# Minibinder design against an Actinophytocola STAS domain-containing protein

Target sequence: MNNPVRTEDPSDPTPGVEAMATAPPIEFEIDEPAADAVVIRPIGDLDLLTAALLREALLPHVERSGHRVVLDLTGIGFLGSAGLSELVAANEAAAANGSTLLLVASTRAVLRPIEITGLSPLFRMFESTDAALADV

Starting binder, 65 residues: SSEEEKERREIIELNIEVYDLVQIALAITDKPIVSEPIKRFERKEKLTKAELEEIKKELEEILAQ

Predicted structure:
């Protein structure tokens, strides 16, 4: 680190500055580790601006009977009321379609809102994707 | 669906609504009176519908000032 704007890792390529100009308000990492399982990891904030984007990302998977939909919330920096409402709605949609919503919630930014609203009992919650995938 | 299912949904929605009011109160006002209803919301793991409605009313009244 040899200048005032230095990074913690000098071997990093140029910071993603050029990519930020076109970045969506929330990003999704999606993996299909098994034929009947998907892992969806949103990166950003879950609020009024992004809750519909989360719903759109979840819907095609939640609608598949017999599927396990692992929603990995470890990349979420803020979970607002609109995000909480979407989690409830997604859980209900999974139950209605015969799929299962599994939440990975291990950070304070996610656990605290779920706990203080009393919503924890609604969800199957895990500390990691490995734990969520092993539960079945 | 059932009357019990409707009541459960109302309580869920009310919890989320109170959480929204708490976040608004924390962002907009430093009034010390707002801390008491916030503490009540944050201390109980399960609040009754009546308790949630009371907290909501207190926060709305404070925020309207």
């Amino acid at each position: 680190m040899n200048n005032p704007v230095r990074t913690e890792d000098p071997s990093d390529p140029t910071p993603g500055v050029e990519a930020m100009a076109t970045a969506p308000p929330i990003e999704f990492e999606i993996d299909e580790p098994a034929a009947d399982a998907v892992v969806i990891r949103p990166i950003g904030d879950l609020d009024l601006l992004t809750a519909a984007l989360l719903r759109e990302a979840l819907l095609p998977h939640v609608e598949r009977s017999g599927h396990r939909v692992v929603l990995d919330l470890t990349g979420i920096g803020f979970l607002g009321s609109a995000g909480l409402s979407e989690l409830v709605a997604a859980n209900e949609a999974a139950a209605a379609n015969g799929s299962t919503l599994l939440l990975v919630a291990s950070t304070r930014a996610v656990l605290r809102p779920i706990e203080i609203t009393g919503l924890s009992p609604l969800f199957r919650m895990f500390e990691s994707t490995d734990a969520a995938l092993a539960d079945v | 669906s059932s009357e019990e299912e409707k009541e459960r949904r109302e309580i869920i929605e009310l919890n989320i609504e109170v959480y929204d009011l708490v976040q608004i109160a924390l962002a907009i006002t430093d009034k010390p009176i707002v801390s008491e209803p916030i503490k009540r919301f944050e201390r109980k793991e399960k609040l009754t519908k009546a308790e949630l409605e009371e907290i909501k009313k207190e926060l709305e009244e404070i925020l309207a000032q």

The site on this STAS domain-containing protein from Actinophytocola sp. is mostly helical. Leu84, Val88, Pro113, Ile116, Leu119 and Leu122 form a hydrophobic surface, joined by polar Ser81, Ser85 and Thr117, charged Glu92, Arg112 and Glu115, and a loop running from Phe78 to Gly80. Below, residues numbered 78 or higher are the target's, and the rest are the binder's.

The starting binder meets the site with Arg9, Ile12, Asn15, Ile16, Tyr19 and Asp20 on helix 1, and Phe41 on helix 2. Every structure and change in binding described here is a prediction, not a measurement.

## Helix 1 and its neighbor on helix 2

Round 1 applies I16T to the starting design and is predicted to strongly disfavor binding. Ile16, in the middle of helix 1, rests against the target's Ser81, Leu84, Ser85 and Leu119. With threonine, the binder has no reliable placement. A shorter, polar side chain probably covers the two leucines poorly.

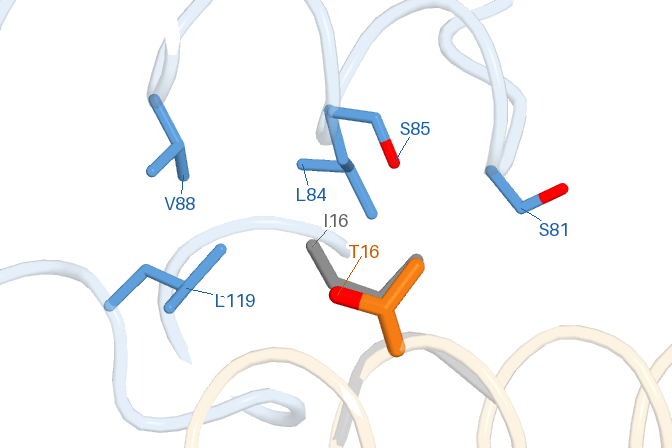
I16T, laid onto the earlier design's pose, with the old side chain gray, the new one orange, and target residues including Leu84 and Leu119 blue. Throughout, dashed lines are the polar contacts of just the one model drawn; the text goes by what most predictions agree on, which may be fewer bonds.

Round 2, I16F+Y19M+F41Y, should come out far behind the starting design if tested. Tyr19 hydrogen-bonds to the target's Leu79 backbone and touches Gly80, Ser81, Leu84, Pro113, Ile116 and Thr117, while Phe41 lies against Ile116 and Thr117. The modelled complex becomes uncertain, and no single edit can be blamed.

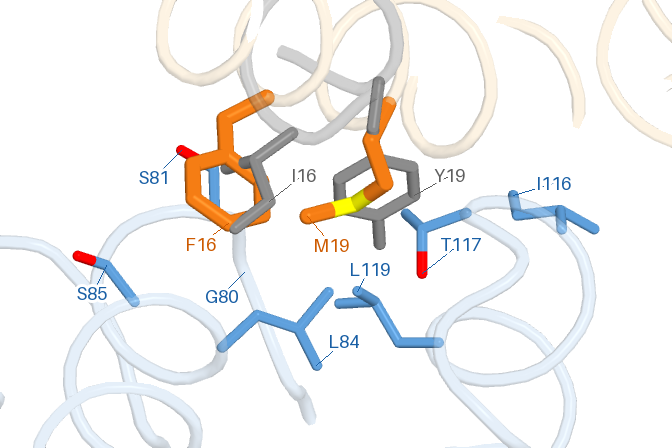
Y19M and I16F beside target residues including Ser81, Leu84 and Ile116.

In round 3, R9E+I12L+E45D moves predicted binding sharply downward. Arg9 forms a salt bridge with the target's Glu92, Ile12 sits on Val88, Leu119 and Leu122, and Glu45 is a loop residue with no lasting contact. The variant finds no dependable binding position. Glu9 may repel Glu92, but that edit is not isolated.

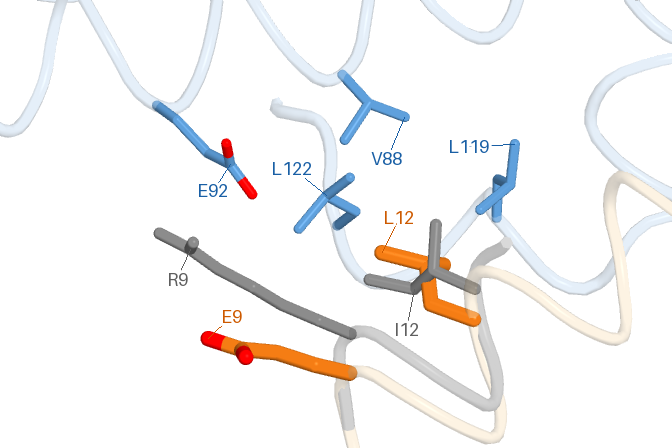
I12L and R9E with target Val88, Glu92, Leu119 and Leu122.

Following F41L in round 4, computed binding is greatly reduced. The ring that covers the target's Ile116 and Thr117 is gone, and the docking becomes unreliable. Leucine is also hydrophobic, so the ring's reach or flat face likely matters.

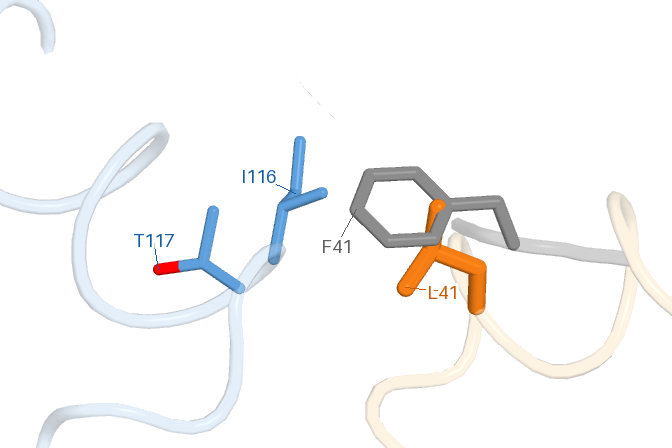
F41L with target Ile116 and Thr117.

In round 5, I12V is expected to render the binder much less potent. Valine offers one carbon fewer to the target's Val88, Leu119 and Leu122, and no clear binding arrangement emerges. In this design, the small loss of hydrophobic surface may be enough to unsettle the fit.

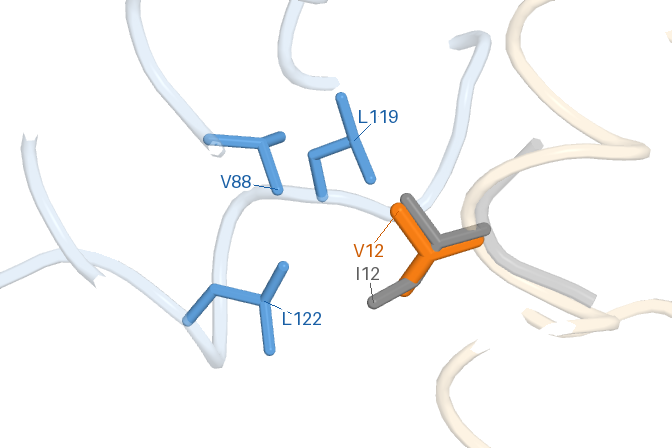
I12V with target Val88, Leu119 and Leu122.

For Y19F in round 6, predicted affinity is improved. Removing the hydroxyl gives up the hydrogen bond to the target's Leu79 and the contact with Ile116, but the ring stays against Gly80, Ser81, Leu84, Pro113 and Thr117. Burying a hydroxyl costs its interactions with water, and this hydrogen bond may not repay that cost. Y19F is carried forward into the best design so far.

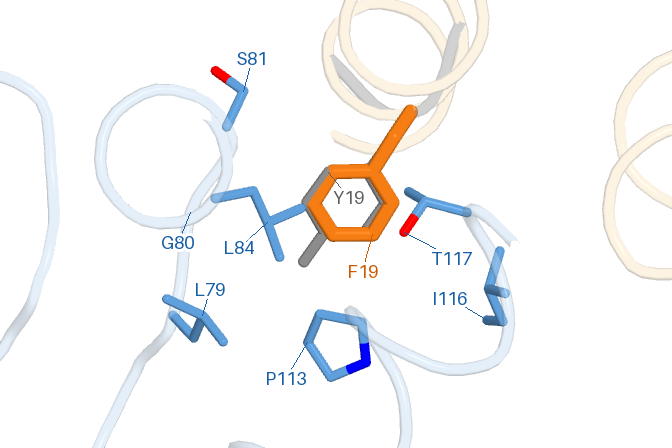
Y19F among target residues including Leu79, Leu84 and Pro113.

Applied to that design in round 7, I16L heavily disfavors modelled binding. Ile16 here touches the target's Ser81, Leu84 and Leu119, whereas leucine touches Leu84 and Ser85. The binder's Phe41 also loses Thr117. The two side chains are the same size, so the position of the branch appears to matter.

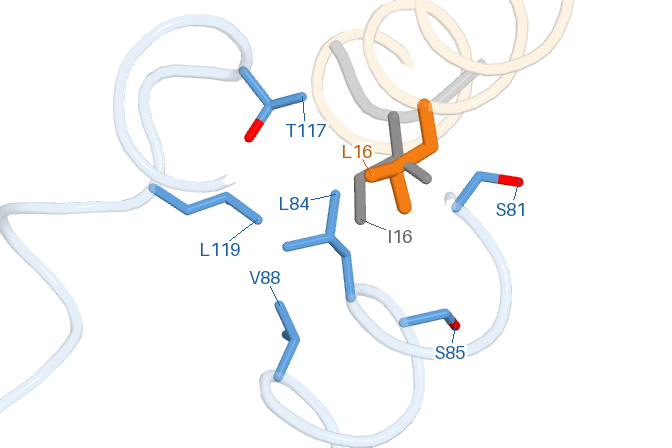
I16L with target residues including Ser81, Leu84, Ser85 and Leu119.

Round 8, I12V+N15F+F41H, is expected to finish far behind the best design so far. It shortens residue 12, puts a bulky ring where Asn15 meets the target's Thr117, and makes the ring at 41 smaller and more polar. The binder's placement is uncertain, and any of these could contribute.

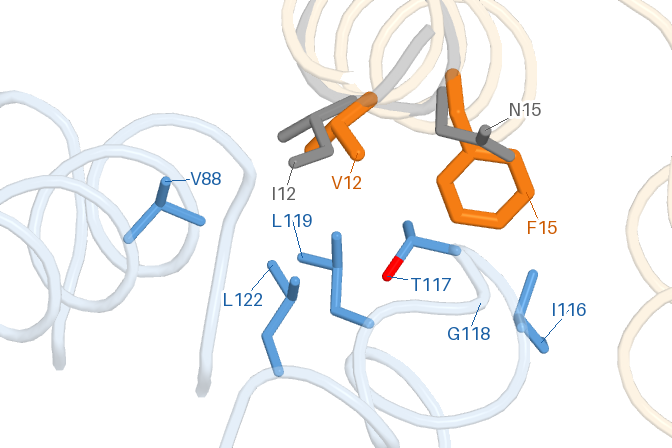
I12V and N15F, laid onto the earlier design's pose, near target Val88, Thr117 and Leu119.

In round 9, I12V+D20N+K44R shifts computed binding downward. Val12 keeps all three of isoleucine's target partners this time, so valine can fit in some settings. Asn20 retains Asp20's hydrogen bond to Ser81, while Arg44, in a loop, loses lysine's faint contact with Glu115. These small differences do not single out a cause.

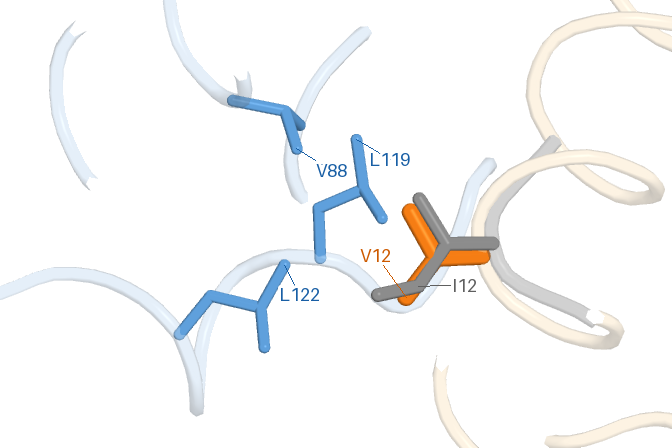
I12V facing target Val88, Leu119 and Leu122.

After I16Y in round 10, predicted binding is severely reduced. Isoleucine's contacts with the target's Ser81, Leu84 and Leu119 give way to a poorly defined complex. Tyrosine is probably too bulky, which, together with the threonine and leucine results, suggests a space closely matched to isoleucine.

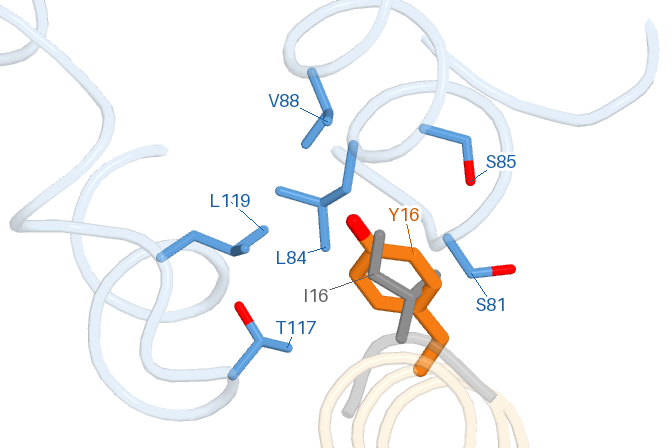
I16Y with target residues including Ser81, Leu84 and Leu119.

## Helices 3 and 2

In round 11, E60K makes the binder far less potent in the model. Neither glutamate nor lysine at this helix 3 position holds a contact with the target, so the contacts do not explain the result.

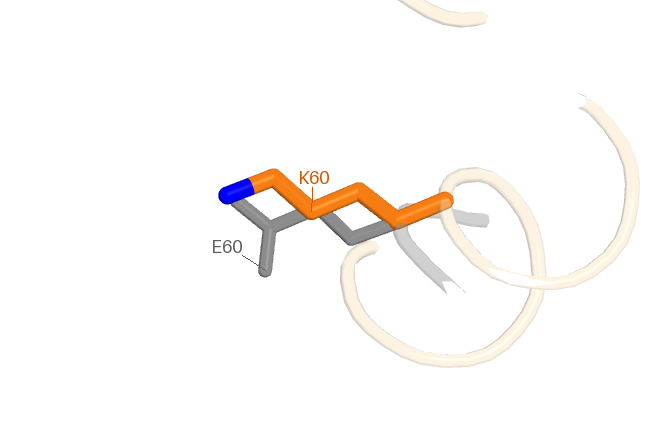
E60K, with no target residue close enough to be drawn.

For E42D in round 12, expected affinity is badly compromised. Glu42 on helix 2 forms a salt bridge with the target's Arg112, and aspartate forms one too. The shorter side chain might strain the pairing or suit the helix less well, but the contacts leave the cause open.

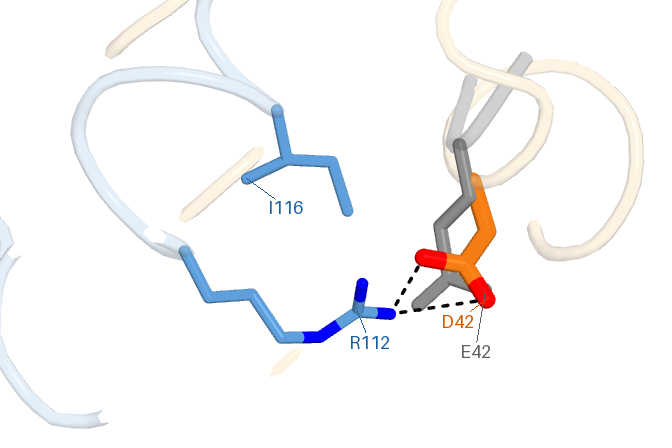
E42D with target Arg112 and Ile116.

## The helix 1 face and the loops

Round 13 applies N15R+D20E+V34D, which is predicted to disfavor binding. Arg15 touches the target's Thr117, as asparagine does. Glu20 stays against Ser81 but loses the hydrogen bond, while the binder's Ile16 gains contact with Ser85. Loop position 34 stays clear of the target. The lost hydrogen bond is a plausible cause, though D20E is not tried alone.

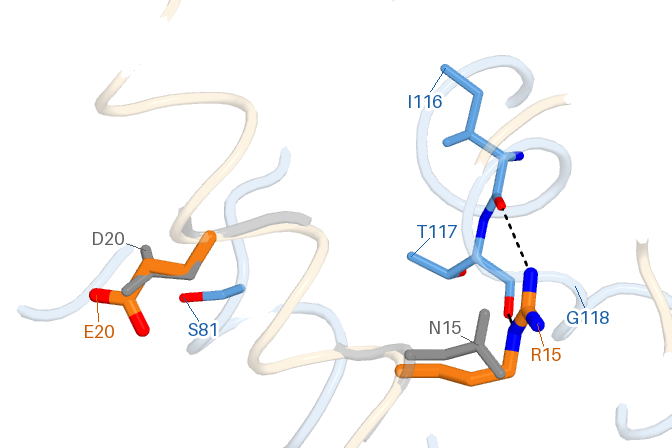
N15R and D20E near target Ser81 and Thr117.

Round 14, F19M, should fall far behind the best design so far. The ring spanning the target's Gly80, Ser81, Leu84, Pro113 and Thr117 becomes a flexible chain, and the model cannot seat the binder with confidence. This patch seems to want a flat, rigid side chain.

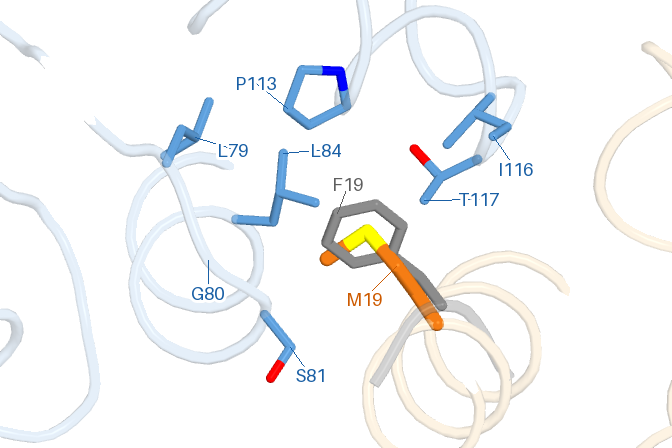
F19M among target residues including Gly80, Leu84 and Pro113.

With R9H+I12Y+F19W in round 15, modelled binding drops steeply. The edits remove the arginine that pairs with the target's Glu92 and enlarge two residues on the hydrophobic face. No trustworthy arrangement results. Crowding is plausible, but the edits cannot be judged separately.

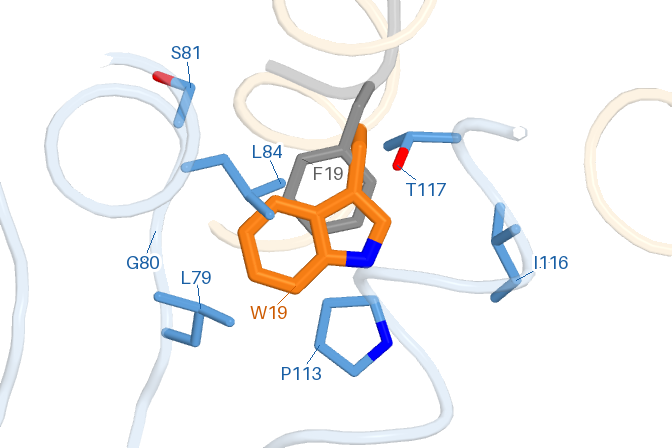
F19W among target residues including Leu79, Leu84 and Pro113.

Following R9K+I24K+V34N in round 16, predicted binding is enhanced. Lys9 only grazes the target's Glu92, in place of arginine's salt bridge, and the binder's Phe41 loses Thr117. Positions 24 and 34 have no steady target contact before or after, so the contacts do not explain the gain. Making those two positions polar may help, but no edit can be credited alone. All three are carried forward.

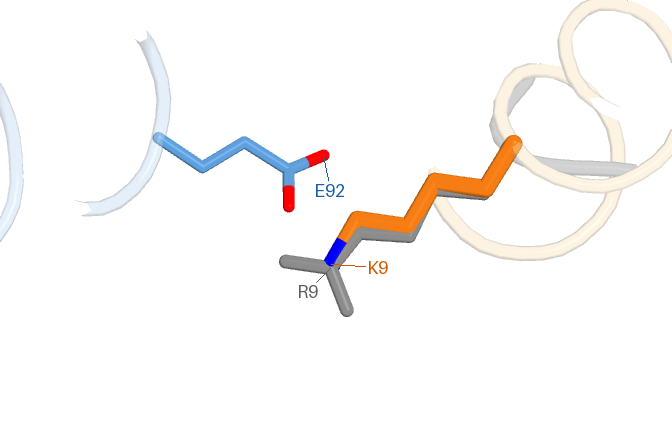
R9K with target Glu92.

In round 17, K44G is predicted to render the binder more potent. Lys44 has no lasting target contact in the best design so far, whereas glycine brushes Glu115 and Ile116. The binder's Glu42 gains a backbone hydrogen bond to Arg112 and loses contact with Ile116. Glycine's flexibility may let the loop settle closer to the target. The edit is kept.

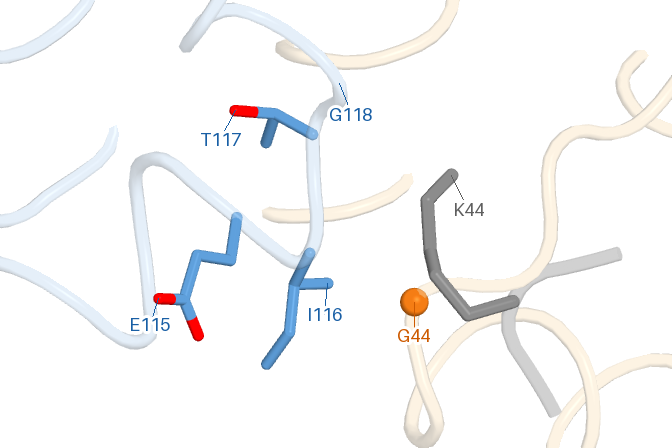
K44G near target residues including Glu115 and Ile116.

## The full interface

The best design overall carries R9K+Y19F+I24K+V34N+K44G. It is predicted to bind far better than the starting design, with a confidently modelled interface.

Final sequence: SSEEEKERKEIIELNIEVFDLVQKALAITDKPINSEPIKRFERGEKLTKAELEEIKKELEEILAQ

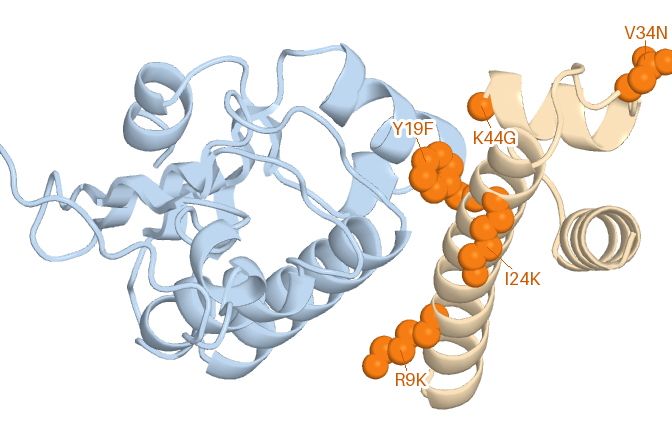
The final complex, with the target pale blue, the binder pale orange, and side chains that differ from the start as orange spheres.

The predictions favor a closely fitted hydrophobic face on binder helix 1: isoleucine at 12 against the target's Val88, Leu119 and Leu122, isoleucine at 16 against Ser81, Leu84 and Leu119, and phenylalanine at 19 between Gly80, Leu84 and Pro113. On helix 2, they favor phenylalanine at 41 against Ile116 and glutamate at 42 beside Arg112, with glycine at 44 in the following loop.

Among the polar positions, Asn15 meets Thr117 and Asp20 hydrogen-bonds to Ser81, though both are only varied alongside other edits. The salt bridge from position 9 to Glu92 appears dispensable.

The predictions argue against shrinking residue 12, changing the size or branching of residue 16, removing the ring at 19 or 41, and keeping the hydroxyl at 19. They also disfavor shortening Glu42 and reversing the charge of Glu60, even though the latter stays clear of the target.